# Designing a minibinder against a fasciclin domain-containing protein

The target was a fasciclin domain-containing protein from Aquabacterium.

Target sequence: MHIPRQTRSLLATALLATSMLLSGHAMAQATSAAPATVLAAAARTPELSTFYKLVQQAGLTAALEATGPVTVFAPTDEAFKAVPAATLDKLSKDPELLKSVLTYHVVPGALKAGSISANSSLTTLNGAQIAASKAGDFVTVDEGLVTKADLIAGNGVVHIIDRVLMPAVKK

Starting binder sequence: SLAFLIRQYNKLEGHVRRQERAYEESQVELAQVQAARMDGGLKRRLTRDLKQELRNLKNMIAMLKRRMARAMAAIMIVLSQ

Predicted complex (target, then binder):
Amino acid sequence: MHIPRQTRSLLATALLATSMLLSGHAMAQATSAAPATVLAAAARTPELSTFYKLVQQAGLTAALEATGPVTVFAPTDEAFKAVPAATLDKLSKDPELLKSVLTYHVVPGALKAGSISANSSLTTLNGAQIAASKAGDFVTVDEGLVTKADLIAGNGVVHIIDRVLMPAVKK
Amino acid sequence: SLAFLIRQYNKLEGHVRRQERAYEESQVELAQVQAARMDGGLKRRLTRDLKQELRNLKNMIAMLKRRMARAMAAIMIVLSQ
């Protein structure tokens, strides 16, 4: 059995195209090896270690892994340093308050920074609303500035913020 | 710490300066649109959008300045010890 020369040429072309696709796929795979969940994205981000630990401490791991798509506004460790010591102590002693504060940082839907309206109100998983704004070079949520946007995960998006968001305590 | 508070103040000041420059640029663009000979519907839409951007920038700058003021107040408390 012999293969015609034109058939070999077509096979060589297909192999070269497949090789180019595999090279591009390997490159995309290396750059698109996104974490499976928003929590895995936070776990891989050293500056979010406090936020990640608090989510685990509040028992929210399973909920955030199962919930999707979601957007998480994750405060940096530096942002937690700006929280008054009395407030941190209160959060450490009250699991329901901690859960309420953490879920205030989570919004249903996969919202990339480009999809955020210039002025909008977003309903959080805690049921309260946060104010999202976009102007000039920045996006903000309440008084928190988004410093690094669009950390893509399999079940959503993480935005890093420079301030811990506190829901209004009413009634 | 004092070093942490000063760093936070300086970061916020940098952000304010960037947004103030964006405000000035949008003011210039608005003046150019208002002076330009163009379709009246387009001119009204661009004017509305630029005025909205100016309002949004002003509000964000005010918020950042409130954060700067709180950081400065904390610095002054530390320096008074």

All structures and binding outcomes here were predicted by computation, with no experimental measurements behind them.

## Mutant 1: L57Y

Leu57, in the binder's second helix, rested against the target's Ala135. Changing it to tyrosine was expected to make little difference to binding, so the starting design remained the current lead.

The ring reached the target's Gly136 as well as Ala135, but the binder's Arg18 and Gln19 lost their contacts with the target's Asp137. Gain and loss may have cancelled.

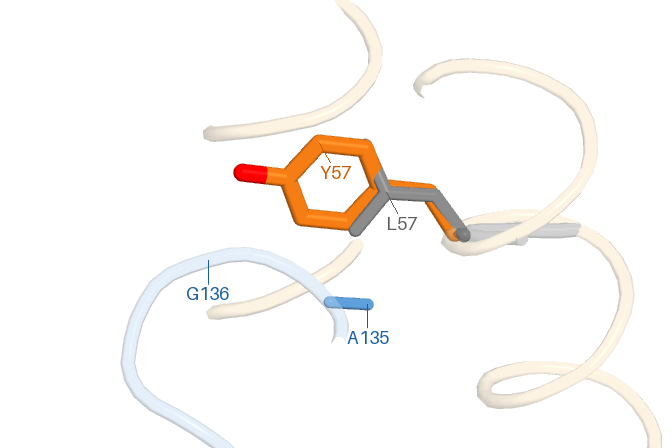
L57Y beside the target's Ala135 and Gly136, with the old binder overlaid on the new pose, the old side chain gray, the new one orange and target residues blue. Dashes in these pictures mark polar contacts in a single prediction; the discussion ignores those that don't recur across predictions.

## Mutant 2: E53R

Glu53, also in the second helix, hydrogen-bonded to the backbone of the target's Gly136. An arginine here was expected to hurt binding badly and was dropped.

Arg53 only grazed Gly136, and the binder's Met60 lost touch with the target's Lys134. Glutamate can accept a hydrogen bond from a backbone NH whereas arginine's side chain cannot, and a positive charge near Lys134 may have added to the cost.

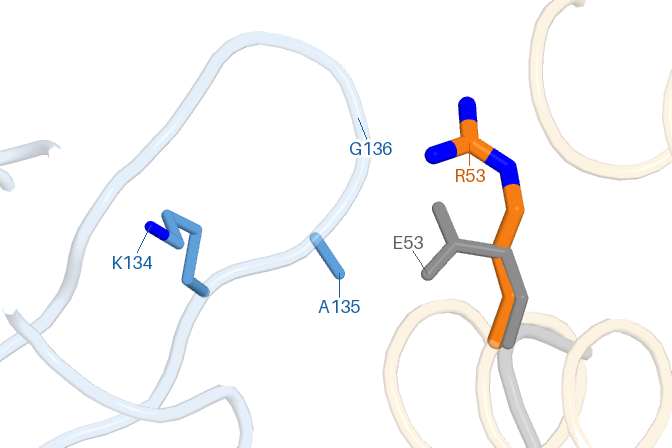
E53R with the target's Lys134, Ala135 and Gly136.

## Mutant 3: R70E

Farther along that helix, Arg70 formed a salt bridge with the target's Glu143 while lying near the target's like-charged Arg163. The change to glutamate was expected to help, and this mutant became the current lead.

Glu70 reversed the relationships, pairing with Arg163 and sitting close to Glu143. Removing an arginine from beside Arg163 may have mattered, but with attraction and repulsion present in both designs, the contacts left the cause unsettled.

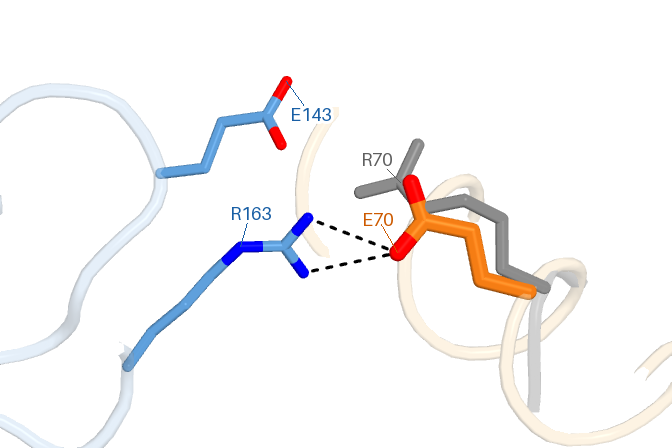
R70E with the target's Glu143 and Arg163, the old binder overlaid on the new pose.

## Mutant 4: L57Y alongside Glu70

Leu57, still against the target's Ala135, was changed to tyrosine in the Glu70 background. Predicted binding stayed about level, and leucine was retained.

Tyr57 touched Ala135 and Gly136 and hydrogen-bonded to the Gly136 backbone. The binder shifted, bringing its Arg67 against the target's Glu143, but its Glu53 lost the bond to Gly136, and its Arg18 and Gln19 gave up some contact with the target's Asp137. Tyrosine again seemed to trade one interaction for another.

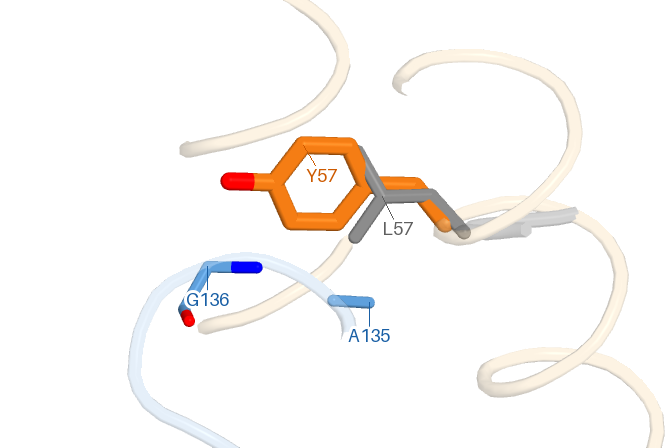
L57Y in the Glu70 background, with the target's Ala135 and Gly136.

## Mutant 5: M60Q

From the middle of the second helix, Met60 lay across the target's Ser133, Lys134, Ala135, Phe138 and Thr140. Glutamine was expected neither to help nor to hurt, and methionine stayed.

Gln60 kept only the packing against Thr140 but added a hydrogen bond to the Phe138 backbone. That bond plausibly compensated for the narrower contact.

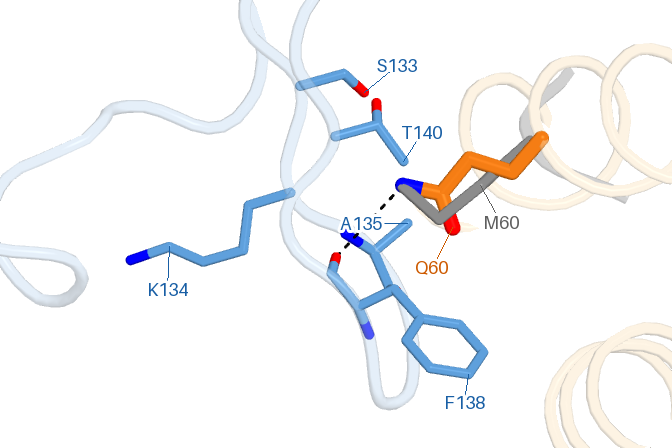
M60Q with the target's Ser133, Lys134, Ala135, Phe138 and Thr140.

## Mutant 6: E29N

Glu29, in the binder's first helix, hydrogen-bonded to the backbone of the target's Ser9, outside the main site. With asparagine, the prediction hardly moved, and the change was not kept.

Asn29 found no lasting partner on the target, suggesting that the Ser9 bond had contributed little.

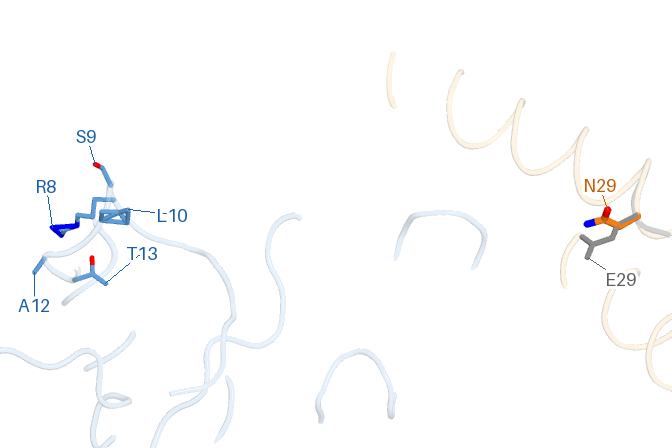
E29N with the target's Arg8, Ser9, Leu10, Ala12 and Thr13.

## Mutant 7: H15Y

His15, in the first helix, leaned on the target's Phe138 and Leu145. A tyrosine was expected to leave binding much as it was, so the current lead stood.

Tyr15 touched the same residues. One single-ring side chain apparently covered this hydrophobic patch about as well as another.

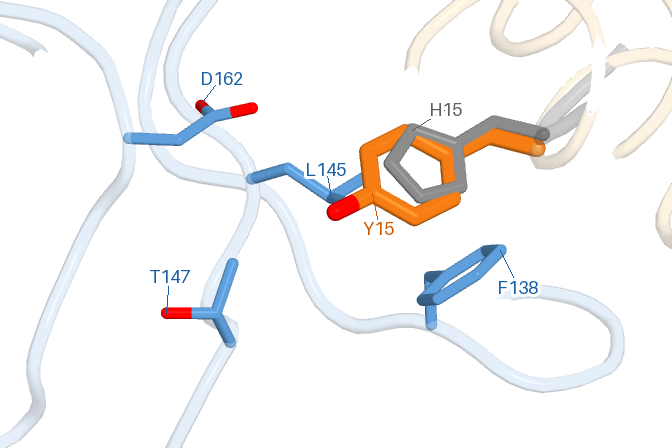
H15Y with the target's Phe138, Leu145, Thr147 and Asp162.

## Mutant 8: Q19W

A turn along from His15, the binder's Gln19 touched the target's Phe138 and hydrogen-bonded to the backbone at Ala135 and Asp137. Tryptophan was expected to hurt and was rejected.

Trp19 spread over the target's Phe138, Thr140 and Leu145. The binder's Ala22 reached Phe138, and its Asn56 gained bonds to the target backbone at Ala118 and Lys134. However, Gln19's bonds were gone, His15 left Phe138, and Arg18 lost its salt bridge to Asp137. The bulky ring may have fitted awkwardly despite its wider reach.

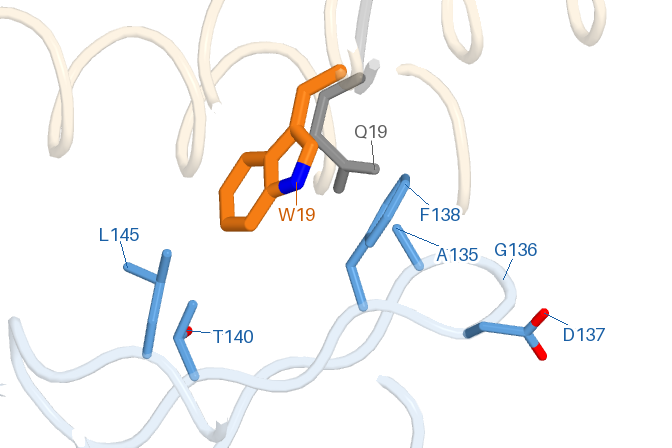
Q19W with the target's Ala135, Gly136, Asp137, Phe138, Thr140 and Leu145.

## Mutant 9: Q19E

The same Gln19, with its backbone bonds and its contact with the target's Phe138, was next changed to glutamate. This too was expected to hurt, and it was discarded.

Glu19 touched the target's Gly136 and Phe138 and still bonded to the Asp137 backbone, but it placed a negative charge near that aspartate. The binder moved, and its Glu53 lost the bond to Gly136. Charge repulsion was a likely cause.

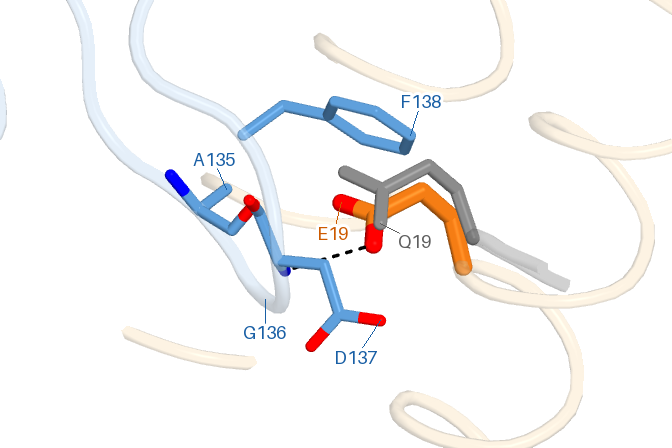
Q19E with the target's Ala135, Gly136, Asp137 and Phe138.

## Mutant 10: H15W

The binder's His15, lying on the target's Phe138 and Leu145, was enlarged to tryptophan. The change was expected to hurt, so histidine remained.

Trp15 kept those contacts and extended to the target's Thr147 and Asp162. Since tyrosine had been tolerated, the double ring may have been too large, crowding the polar edge of the patch.

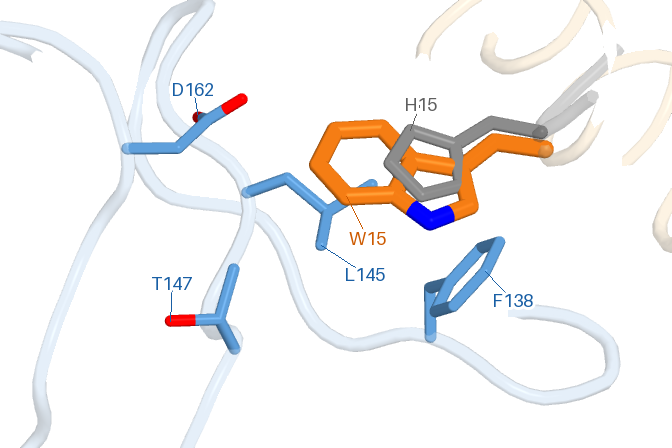
H15W with the target's Phe138, Leu145, Thr147 and Asp162.

## Mutant 11: E29G

Glycine replaced the binder's Glu29, removing the side chain that bonded to the target's Ser9. No real effect on binding was expected, and the current lead was unchanged.

Gly29 made no persistent contact, while the binder's Gln8 picked up a hydrogen bond to the target's Glu78. As with asparagine, the Ser9 bond appeared dispensable.

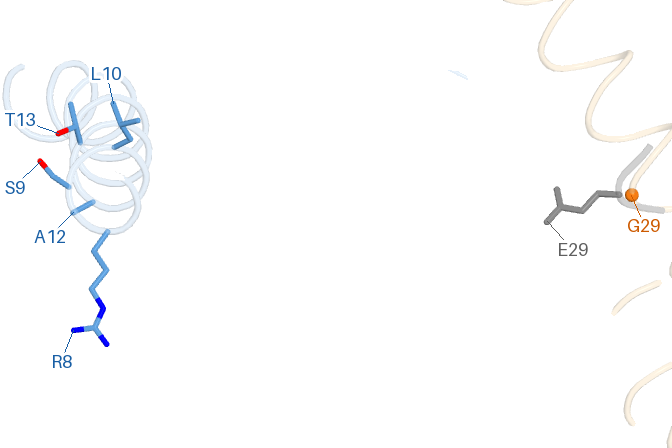
E29G with the target's Arg8, Ser9, Leu10, Ala12 and Thr13.

## Mutant 12: R67Y

Arg67, in the second helix, formed a salt bridge with the target's Asp162, hydrogen-bonded to the Glu143 backbone and lay against Arg163 despite their shared charge. Tyrosine was expected to hurt severely and was set aside.

The mutant could not be placed reliably on the target, so its contacts were unknown. An uncharged ring presumably could not replace arginine's combination of charge, reach and hydrogen bonding.

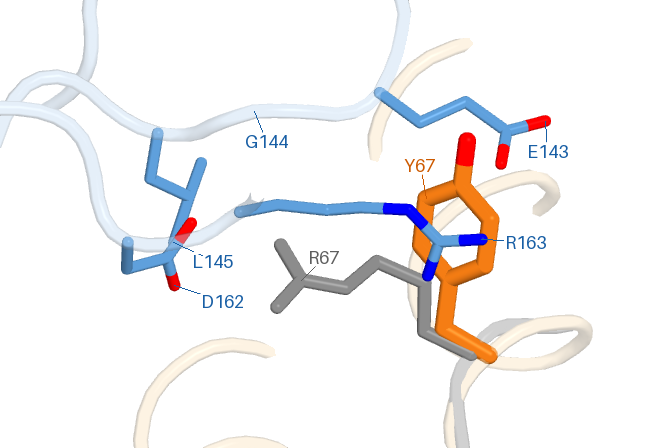
R67Y overlaid on the earlier design's pose, with the target's Glu143, Gly144, Leu145, Asp162 and Arg163.

## Mutant 13: R67V

Valine was then tried in place of Arg67, the partner of the target's Glu143, Asp162 and Arg163. Again the change was expected to hurt greatly, and arginine stayed.

The binder adopted a different pose, with Val67 against the target's Ala135. Both replacements had disrupted the modelled binding mode, suggesting that Arg67 anchored the helix.

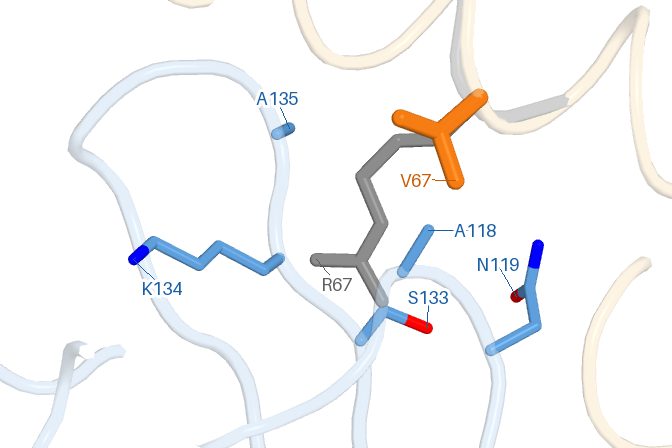
R67V with the target's Ala118, Asn119, Ser133, Lys134 and Ala135, the old binder overlaid on the new pose.

## Mutant 14: Q19I

Isoleucine replaced the binder's Gln19, which touched the target's Phe138 and bonded to the backbone at Ala135 and Asp137. The change was expected to help, making this mutant the current lead, with Glu70 carried along.

Ile19 touched only Phe138. As the binder shifted, its Asn56 gained bonds to the target backbone at Ala118 and Lys134, and its Arg67 gained one at Asp162. His15 left Phe138, and Arg18 let go of Asp137. Tryptophan had caused much the same rearrangement, so the difference probably lay in isoleucine itself: hydrophobic enough for Phe138, yet compact and uncharged.

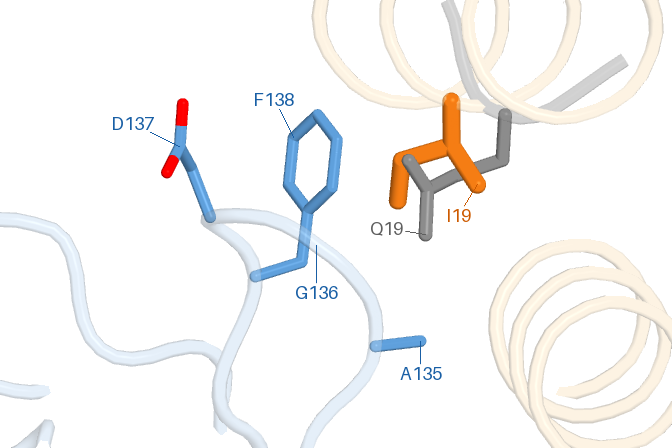
Q19I with the target's Ala135, Gly136, Asp137 and Phe138.

## Mutant 15: E70K

The binder's Glu70, paired with the target's Arg163 and close to Glu143, was changed to lysine. Binding was expected to stay about the same, and glutamate was kept.

Lys70 lay near Arg163 with no salt bridge. This argued against the Glu70–Arg163 pair as the whole explanation for the earlier gain. Losing arginine may have counted for more, although the intervening Q19I change complicated the comparison.

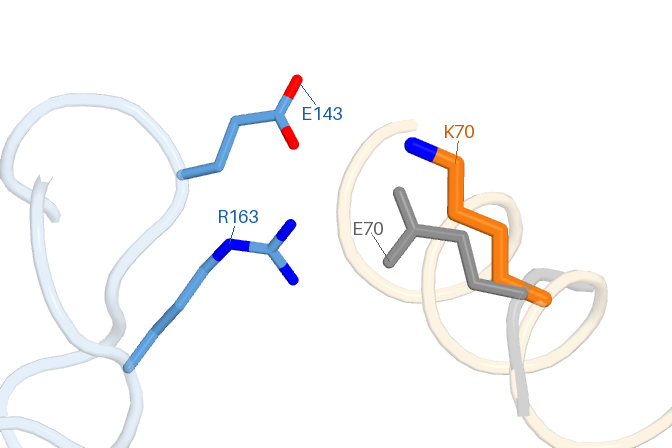
E70K with the target's Glu143 and Arg163.

## Mutant 16: R66E

Arg66, in the second helix, formed a salt bridge with the target's Glu143. Reversing its charge had no clear predicted effect and was not adopted.

Glu66 made no regular contact with the target, and the binder's Glu70 no longer sat near Glu143. Either the bridge was worth little or reduced repulsion offset its loss.

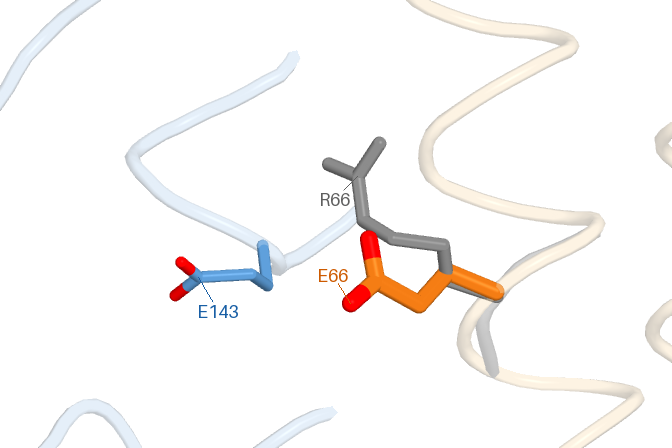
R66E with the target's Glu143.

## Mutant 17: K11Q

Lys11, in the first helix, formed a salt bridge with the target's Glu78. Glutamine was expected to be roughly neutral for binding, and lysine stayed.

Gln11 held no consistent target contact. The bridge probably added little, as is common where water competes for charged groups.

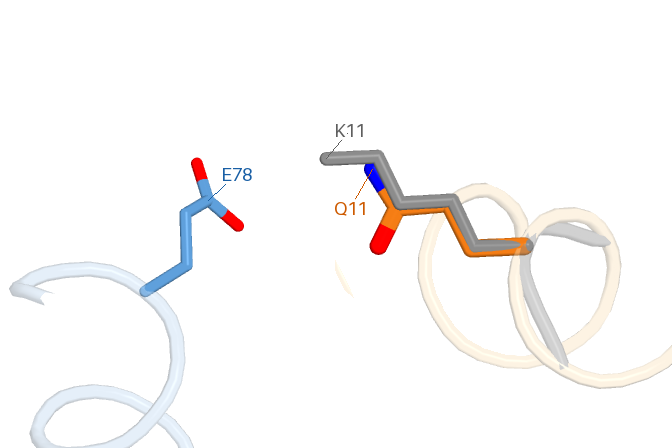
K11Q with the target's Glu78.

## The final design

The best design was mutant 14, which carried R70E and Q19I. It was predicted to bind far better than the starting design, with a confidently modelled interface.

Final binder sequence: SLAFLIRQYNKLEGHVRRIERAYEESQVELAQVQAARMDGGLKRRLTRDLKQELRNLKNMIAMLKRRMAEAMAAIMIVLSQ

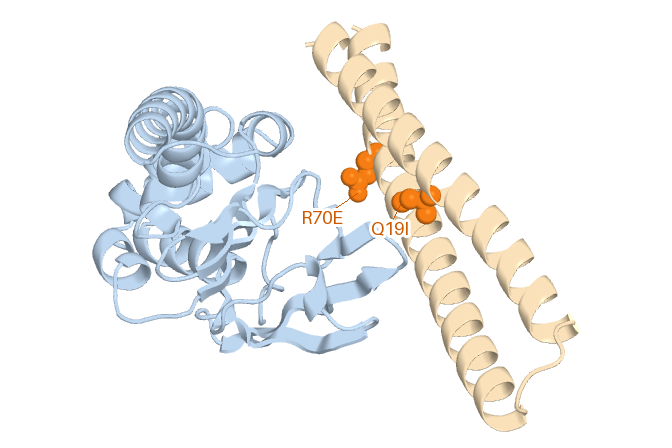
The final complex, with the target pale blue, the binder pale orange and the changed side chains, Ile19 and Glu70, as orange spheres.

## What the predictions favored

The predictions depended most on the binder's Arg67, facing the target's Asp162 and Glu143 backbone, and on Glu53, beside the target's Ala135 and Gly136. They favored keeping both, and strongly disfavored tyrosine or valine at 67 and arginine at 53.

Around the target's Phe138 and Leu145, they favored moderate size: isoleucine at binder position 19 and histidine or tyrosine at 15. Tryptophan at either position, and glutamate at 19 near the target's Asp137, were choices to avoid. At binder position 70, glutamate outperformed arginine, and lysine later did about as well as glutamate.

The binder's Leu57 and Met60 lay on the target strand around Ala135 and tolerated tyrosine and glutamine, respectively. Its Phe4, against the target's Glu78, Lys81 and Ala82, and its Asn56 and Met63 also formed part of the interface but were never varied. Polar contacts from binder positions 11, 29 and 66 could each be given up at little predicted cost. Overall, the predictions favored a secure arginine anchor and compact hydrophobic packing over simply touching more of the target.